The binder, a nanobody, covers a surface of short strands and flanking loops on a type II toxin-antitoxin system RelE/ParE family toxin from Mucilaginibacter terrigena. All structures and effects on binding described here come from computation, not measurement.

Target sequence: MLEGKKQVDAYSIKLDKLFKESFDIIAISPEIGKPTDFPLVRIKIIRDYLIYYRTMDDAIEILTVLDSRRAPKKLDL

Starting nanobody: QVQLVESGGGLVQAGASLRLSCAASGSISDNDVYKMGWYRQAPGKQRELVAAINSDDGYTNYADSVKGRFTISRDRAKNMVYLQMNSLKPEDTAVYYCNFRRFYLLGVEDSWGQGTQVTVSS

Predicted structure:
């Protein structure tokens, strides 16, 4: 949760297509993102966007998507 | 912590070219997700993005005001980033700062160079 600082993830028809394609790539190859200090959580940058996700036995869970140019200094996840 | 050292600024006439260089050193891992780039700040104005390049896919961004004139590039082996500035205009006069933006699970960390002055006379 982003208290007192609003960082808006913008969606549009073009952005929806980009995100769906990016999620498909991650689902096929979950290891392409970089590991974090938190178990099973990875970050992948694709063009302008950061995709934070968790790997599971049979799926991935998209935690958040942020604009890398406007990402807040702190994230509450 | 990442340290950044810029070079290549100076005084030039309008229409000239300059090439800025930035060397990054310190704690940089193959597992880091980051962008390197250049911001600039003219007197009385806010610092603005000029150009940036992604660590992973090499995707680049440019401010509209510099598209077609400036080119960002990198040398991955040396952790260097370059800004080739062609067709310089007086409006490009500013202090240019190298930036290293690292993305963590719980936040974003920016490292900045000391800045290098670029002055374009008419």
């Amino acid at each position: 949760m982003l208290e007192g600082k609003k960082q808006v993830d913008a969606y549009s028809i073009k952005l929806d297509k980009l995100f769906k394609e990016s999620f498909d790539i991650i689902a096929i190859s979950p290891e392409i993102g970089k590991p974090t200090d938190f178990p099973l959580v990875r970050i992948k940058i694709i063009r302008d966007y950061l995709i934070y996700y968790r790997t599971m036995d049979d799926a991935i869970e998209i935690l958040t998507v942020l604009d890398s140019r406007r990402a807040p200094k702190k994230l509450d996840l | 912590q990442v340290q950044l050292v810029e070079s290549g600024g100076g005084l030039v006439q309008a229409g000239a070219s300059l090439r800025l260089s930035c060397a990054a050193s310190g704690s940089i891992s193959d597992n880091d997700v980051y962008k390197m780039g250049w911001y600039r700040q003219a007197p009385g104005k806010q610092r603005e993005l000029v150009a940036a390049i992604n660590s992973d896919d090499g995707y680049t961004n440019y401010a509209d005001s510099v598209k077609g004139r400036f080119t960002i590039s990198r040398d991955r082996a040396k952790n260097m980033v370059y800004l080739q500035m062609n067709s310089l205009k007086p409006e490009d006069t500013a202090v240019y700062y190298c930036n290293f933006r690292r993305f963590y699970l719980l936040g974003v960390e920016d490292s900045w160079g000391q800045g290098t002055q670029v002055t374009v006379s008419s």

Numbering is sequential along each chain, with no antibody scheme. The nanobody's CDR1 loop lies against target Lys34, Pro35, Ile43 and Ile45, CDR2 runs along Lys44 to Asp48, and CDR3 reaches from Thr36 and Phe38 across Leu50 and Tyr52 to the C-terminal loop. Each trial makes a substitution in the working design, the best so far, and is compared with it.

Trial 1. What does D56L do in CDR2?

Result: It is predicted to diminish binding sharply. Binder Asp56 forms a salt bridge with target Lys44 and rests against Ile45. Leucine cannot pair with the lysine's charge, which may be why no reliable complex emerges.

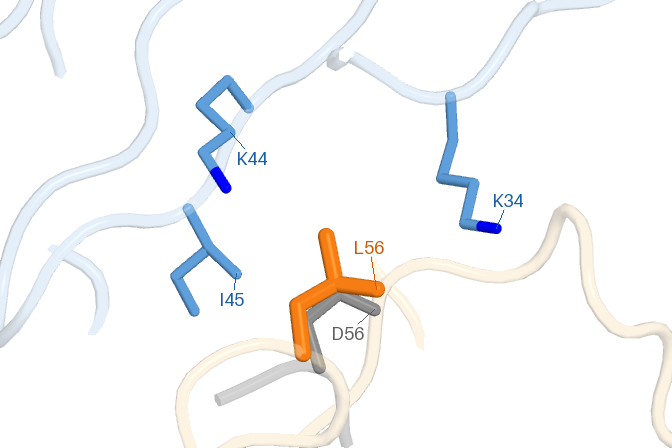
D56L near target Lys34, Lys44 and Ile45, with the old side chain gray, the new one orange and target residues blue. Throughout, dashed lines are the polar contacts of just the one model drawn; the description keeps to bonds found in a majority of the models.

Trial 2. How does L106H fare in CDR3?

Result: The variant is a better predicted binder and becomes the working design. Binder Leu106 only grazes target Lys74 and Leu75, whereas His106 forms a backbone-to-backbone hydrogen bond with Leu75. Since that bond uses no side-chain atoms, histidine probably helps by changing how the loop sits.

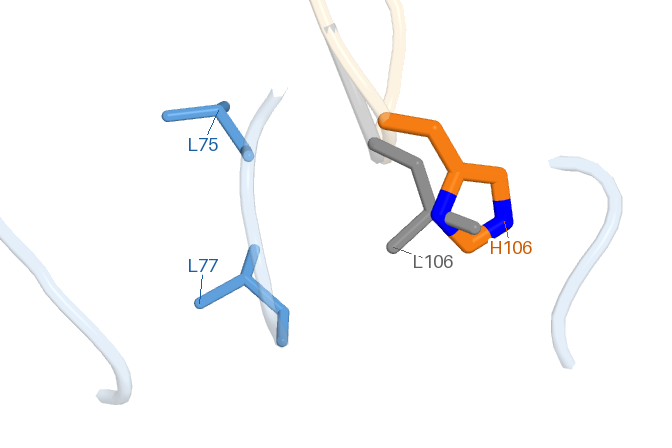
L106H beside target Leu75 and Leu77.

Trial 3. What follows from G107S, one position further along?

Result: It is predicted to be neutral and is not kept. Glycine and serine both merely brush target Lys73 to Leu75. Binder Arg101 gains a hydrogen bond to the target Arg69 backbone and binder Val108 meets Leu75, while binder Leu105 leaves Tyr52, changes that may offset each other.

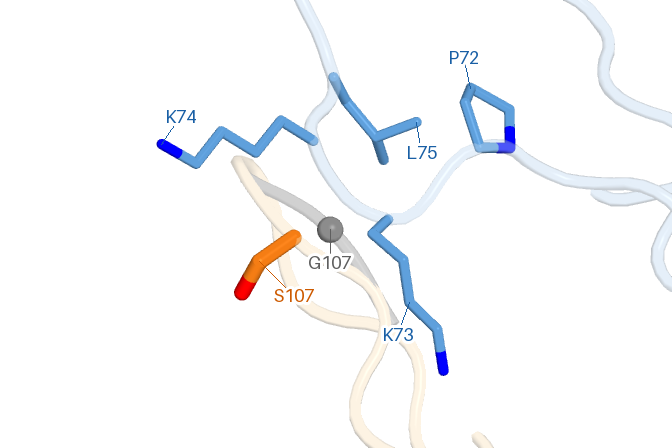
G107S alongside target Pro72, Lys73, Lys74 and Leu75.

Trial 4. How does the CDR2 substitution D56V compare?

Result: A large loss of binding is predicted, and Asp56 stays. Valine, like leucine, removes the charge that pairs with target Lys44 and leaves the nanobody without a dependable placement. A nonpolar neighbor for Ile45 seems no replacement for the salt bridge.

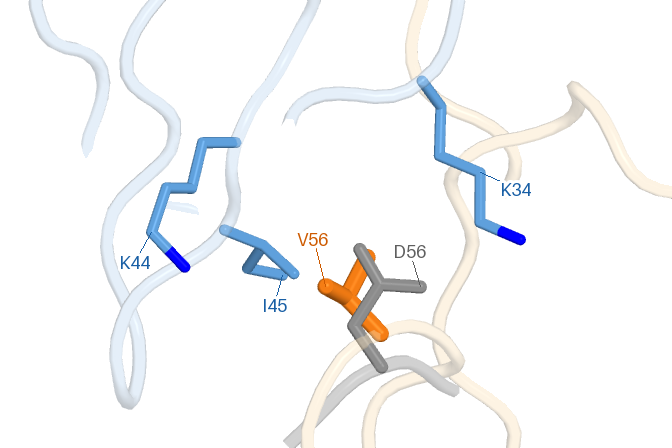
D56V with target Lys34, Lys44 and Ile45.

Trial 5. What is the effect of V108I in CDR3?

Result: Predicted binding is about the same, so valine remains. In the working design, binder Val108 touches target Ala71 and shares a backbone hydrogen bond with Lys73. The slightly larger isoleucine lies against Pro72 instead, apparently an even trade.

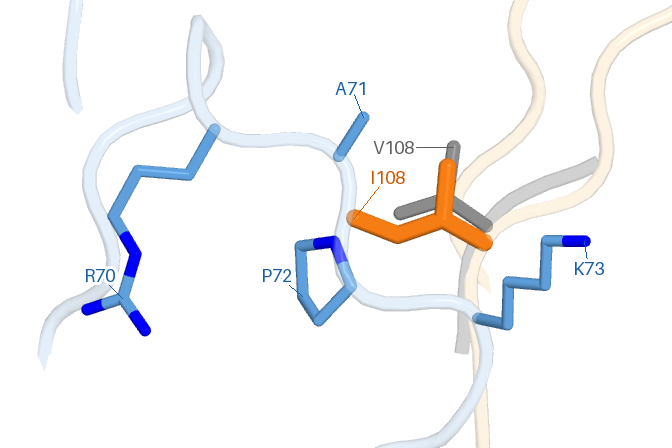
V108I next to target Arg70, Ala71, Pro72 and Lys73.

Trial 6. What happens with Y59D in CDR2?

Result: This substitution is predicted to be deleterious. Binder Tyr59 lies against target Arg47 and Asp48, but aspartate scarcely reaches Arg47, and binder Asp57 loses its hydrogen bond to that residue's backbone. New links from binder Lys35 to target Asp48 and binder Arg101 to target Arg69 do not appear to compensate.

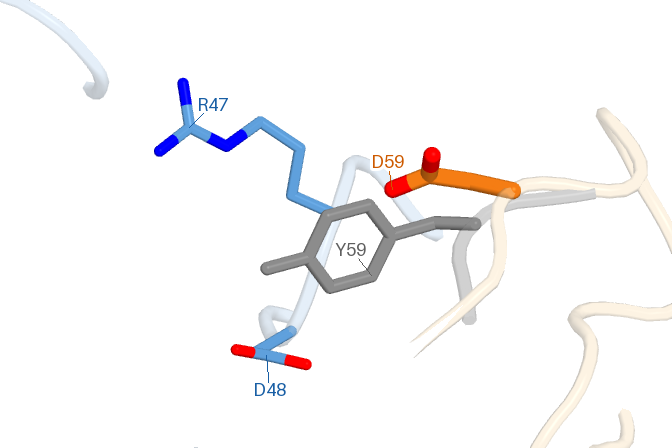
Y59D facing target Arg47 and Asp48.

Trial 7. And Y59N at the same position?

Result: The variant is a far poorer predicted binder. Asparagine keeps contact with target Arg47 but not Asp48, and the distant backbone bond between binder His106 and target Leu75 disappears. A small polar group may support the binder's placement less well than tyrosine's broad ring.

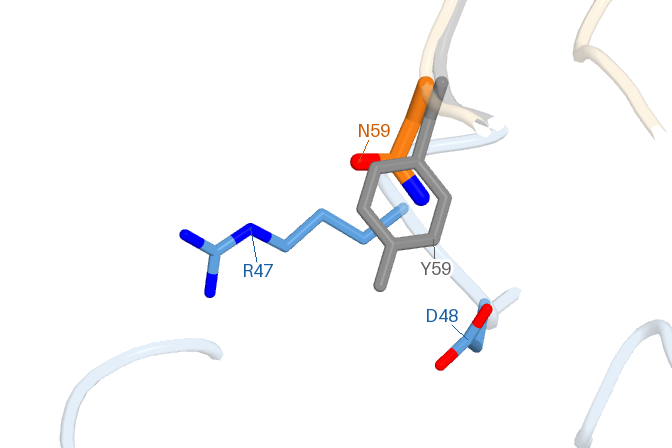
Y59N with target Arg47 and Asp48.

Trial 8. What does F103Q do in CDR3?

Result: It is predicted to be strongly deleterious. Binder Phe103 nestles against target Leu50, Ser68 and Ala71, and with glutamine the complex cannot be modelled with confidence. A flexible polar side chain probably suits this largely nonpolar patch poorly.

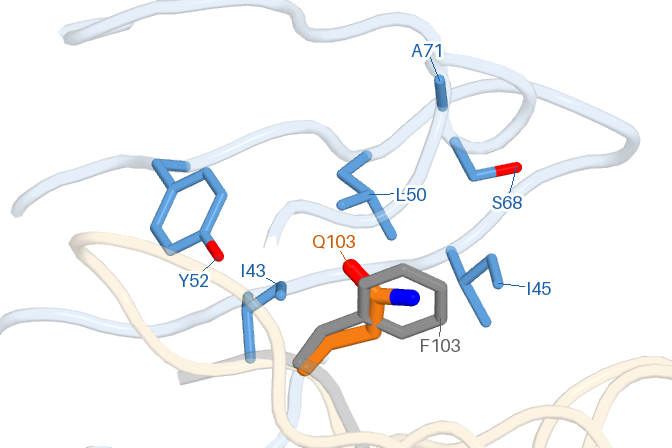
F103Q among target Ile43, Ile45, Leu50, Tyr52, Ser68 and Ala71.

Trial 9. How does D57Y fare in CDR2?

Result: The prediction is neutral, and the working design stands. Binder Asp57 hydrogen-bonds to the target Arg47 backbone, while tyrosine finds no lasting partner. Either that bond matters little or a new salt bridge from binder Lys35 to target Asp48 makes up for it.

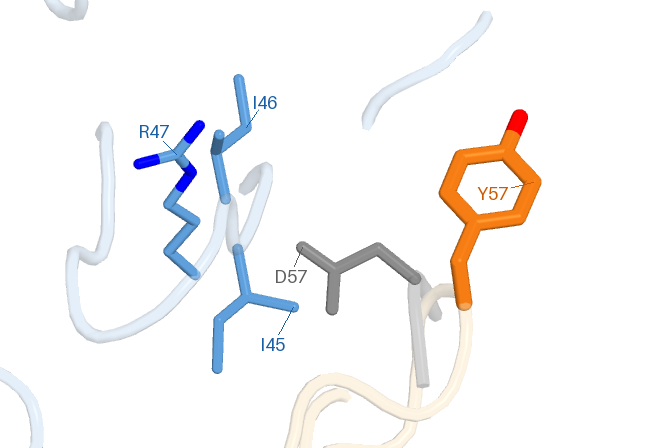
D57Y near target Ile45, Ile46 and Arg47.

Trial 10. What if D57G removes that side chain altogether?

Result: Predicted binding again hardly moves, and Asp57 is retained. The bond to target Arg47 goes, as does binder Asp56's contact with Ile45, while binder Tyr59 and Arg101 gain hydrogen bonds to target Asp48 and the Arg69 backbone, respectively. Position 57 appears tolerant of both large and small residues.

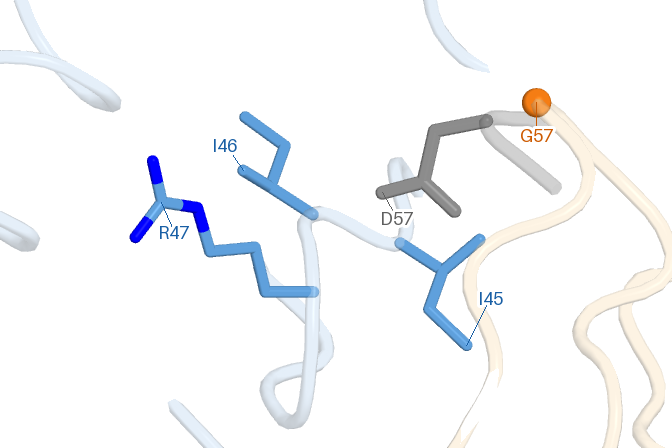
D57G near target Ile45, Ile46 and Arg47.

Trial 11. What comes of F103M in CDR3?

Result: It is predicted to diminish binding greatly. Methionine is nonpolar, like the phenylalanine that meets target Leu50, Ser68 and Ala71, yet no trustworthy arrangement of the complex results. Hydrophobicity alone seems insufficient, which points to the ring's flat, rigid shape.

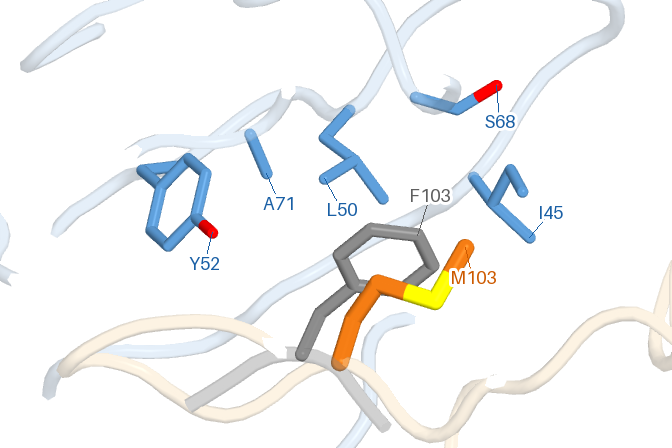
F103M among target Ile45, Leu50, Tyr52, Ser68 and Ala71.

Trial 12. What does the longer amide of N54Q do in CDR2?

Result: It is predicted to be neutral and is set aside. Glutamine preserves both asparagine's contact with target Ile45 and its hydrogen bond to the Arg47 backbone, which plausibly explains the tie. Added contacts from binder Lys35 to target Asp48 and binder Leu105 to target Val41 bring no evident advantage.

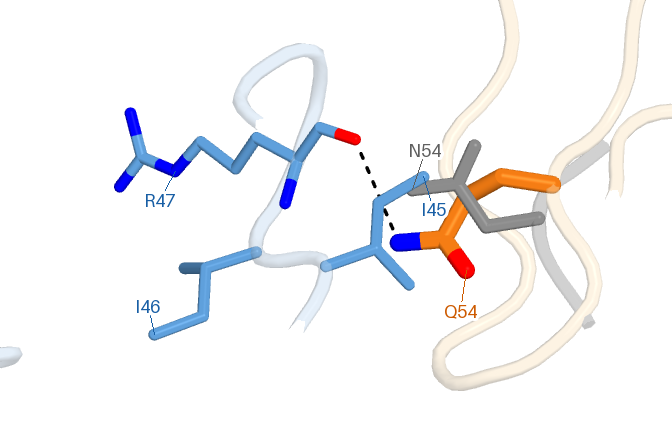
N54Q beside target Ile45, Ile46 and Arg47.

Trial 13. How does L105P affect the design in CDR3?

Result: It is predicted to boost binding and joins His106 in the working design. Binder Leu105 touches target Thr36, Phe38, Tyr52 and Leu77, whereas proline here keeps only Thr36 and Phe38. The contacts do not explain the gain, though proline's restricted backbone might hold the loop in a suitable shape.

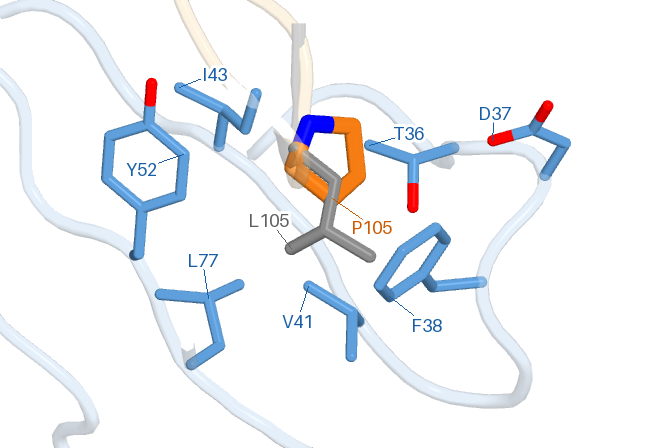
L105P amid target Thr36, Asp37, Phe38, Val41, Ile43, Tyr52 and Leu77.

Trial 14. What is the outcome of Y59I in CDR2?

Result: Predicted binding falls steeply, so Tyr59 remains. Isoleucine only skims target Arg47, and binder Asp57 loses its bond to the Arg47 backbone. Acidic, polar and branched nonpolar replacements have all fared worse, suggesting that the arginine favors a flat aromatic partner.

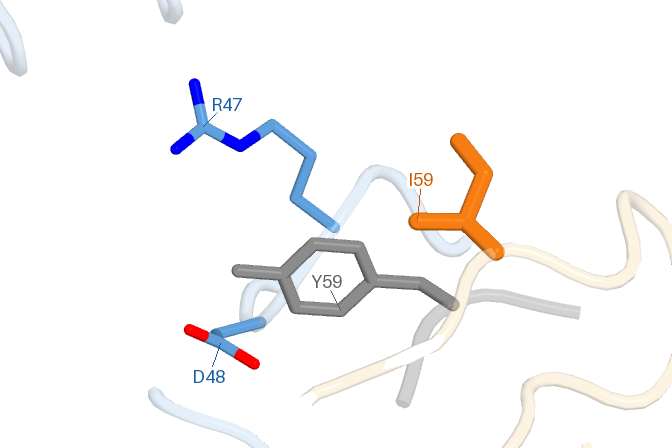
Y59I facing target Arg47 and Asp48.

Trial 15. What does Y104S do in CDR3?

Result: The substitution is predicted to be beneficial and is carried forward. Both residues hydrogen-bond to target Tyr52 through their backbone, so the tyrosine ring is not needed for that link. With serine, binder His106 gains a hydrogen bond to target Asp37 and contact with Phe38, perhaps because the smaller residue lets the loop settle differently.

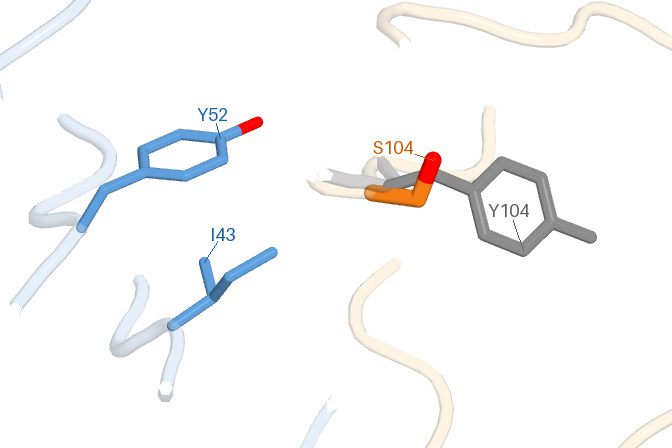
Y104S near target Ile43 and Tyr52.

Trial 16. What happens when S104I replaces that serine?

Result: The variant is a poorer predicted binder, and Ser104 stays. The backbone bond to target Tyr52 survives, but binder His106 loses its bond to Asp37. Tyrosine and isoleucine both lack that interaction, so a small or compact polar residue at 104 may help position the histidine.

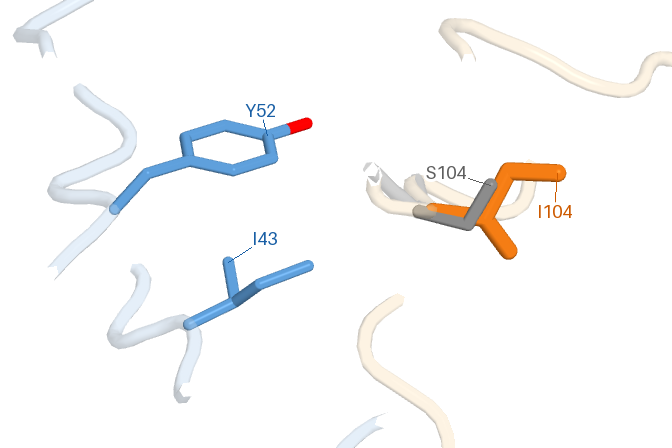
S104I near target Ile43 and Tyr52.

Trial 17. How does F103R fare in CDR3?

Result: It is predicted to be severely deleterious. The nanobody adopts a different pose, in which Arg103 leaves target Leu50, Ser68 and Ala71, touches Glu21 and Ile25, and forms salt bridges with Glu21 and Asp24. The original patch probably cannot accommodate the charge, and new salt bridges elsewhere do not imply a better design.

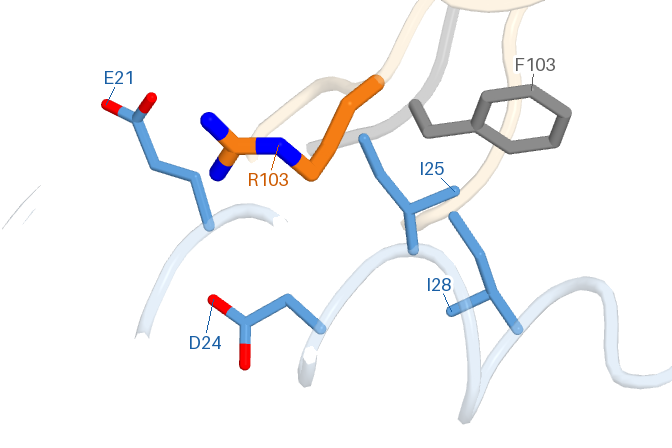
F103R with target Glu21, Asp24, Ile25 and Ile28, the old binder laid onto the new pose.

Trial 18. What is the effect of R101T in CDR3?

Result: Little change in binding is predicted, and arginine is kept. Binder Arg101 only brushes target Ser68 and Arg69, so little seems lost when threonine makes no consistent contact. Binder Lys35 gains a hydrogen bond to target Ser68 and binder Val108 meets target Lys73, without a clear benefit.

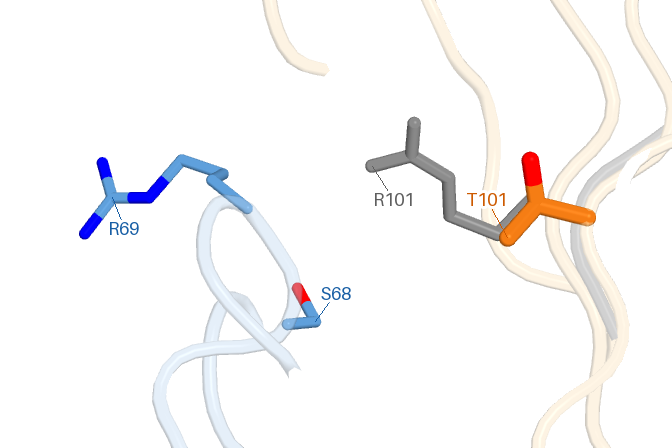
R101T beside target Ser68 and Arg69.

Trial 19. What does the added hydroxyl of F103Y do?

Result: It is predicted to be neutral, leaving Phe103 in place. Tyrosine preserves the contacts with target Leu50, Ser68 and Ala71 and adds a hydrogen bond to the Ser68 backbone. As the only replacement tried here that holds its ground, it supports the inference that the aromatic ring is what matters.

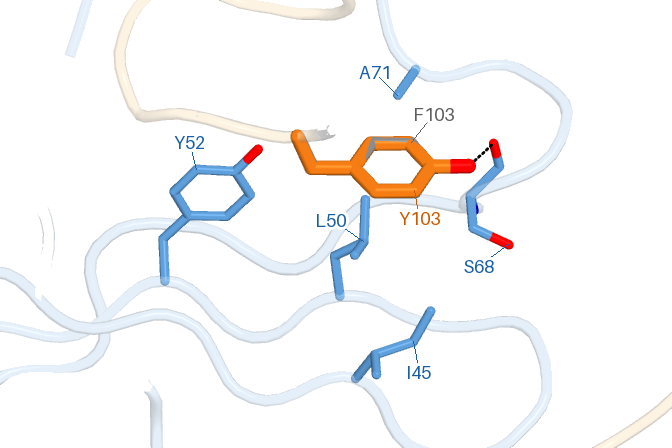
F103Y among target Ile45, Leu50, Tyr52, Ser68 and Ala71.

The best design overall carries Y104S+L105P+L106H and is a far better predicted binder than the starting nanobody. In its confidently modelled interface, binder Pro105 also reaches target Leu77, and binder Asp110 forms a salt bridge with target Lys73.

Final nanobody: QVQLVESGGGLVQAGASLRLSCAASGSISDNDVYKMGWYRQAPGKQRELVAAINSDDGYTNYADSVKGRFTISRDRAKNMVYLQMNSLKPEDTAVYYCNFRRFSPHGVEDSWGQGTQVTVSS

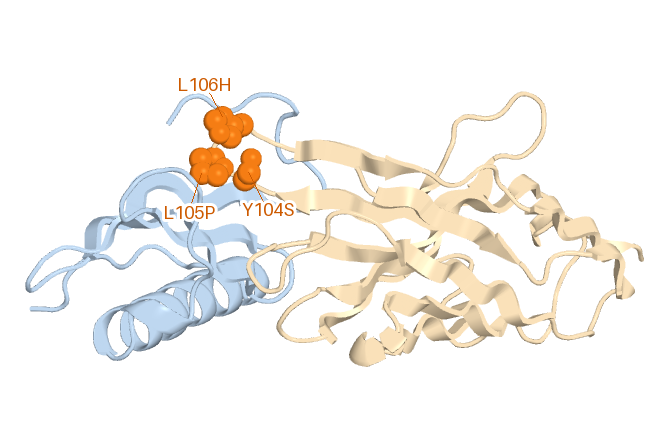
The whole final complex, with the target pale blue, the binder pale orange and side chains that differ from the start as orange spheres.

Against this target, the predictions favor an aromatic ring at binder position 103 for the patch of Leu50, Ser68 and Ala71, an aspartate at 56 to pair with Lys44, and a tyrosine at 59 against Arg47. In CDR3 they favor a small serine at 104, whose backbone bonds to Tyr52, a proline at 105 against Thr36 and Phe38, and a histidine at 106 that engages Asp37, Phe38 and the Leu75 backbone. Binder positions 54, 57, 101, 107 and 108 tolerate the substitutions tried, while the CDR1 contacts remain untested. The predictions argue against nonaromatic residues at 103 or 59, aliphatic ones at 56 and bulk at 104, and against judging a substitution by its new contacts alone.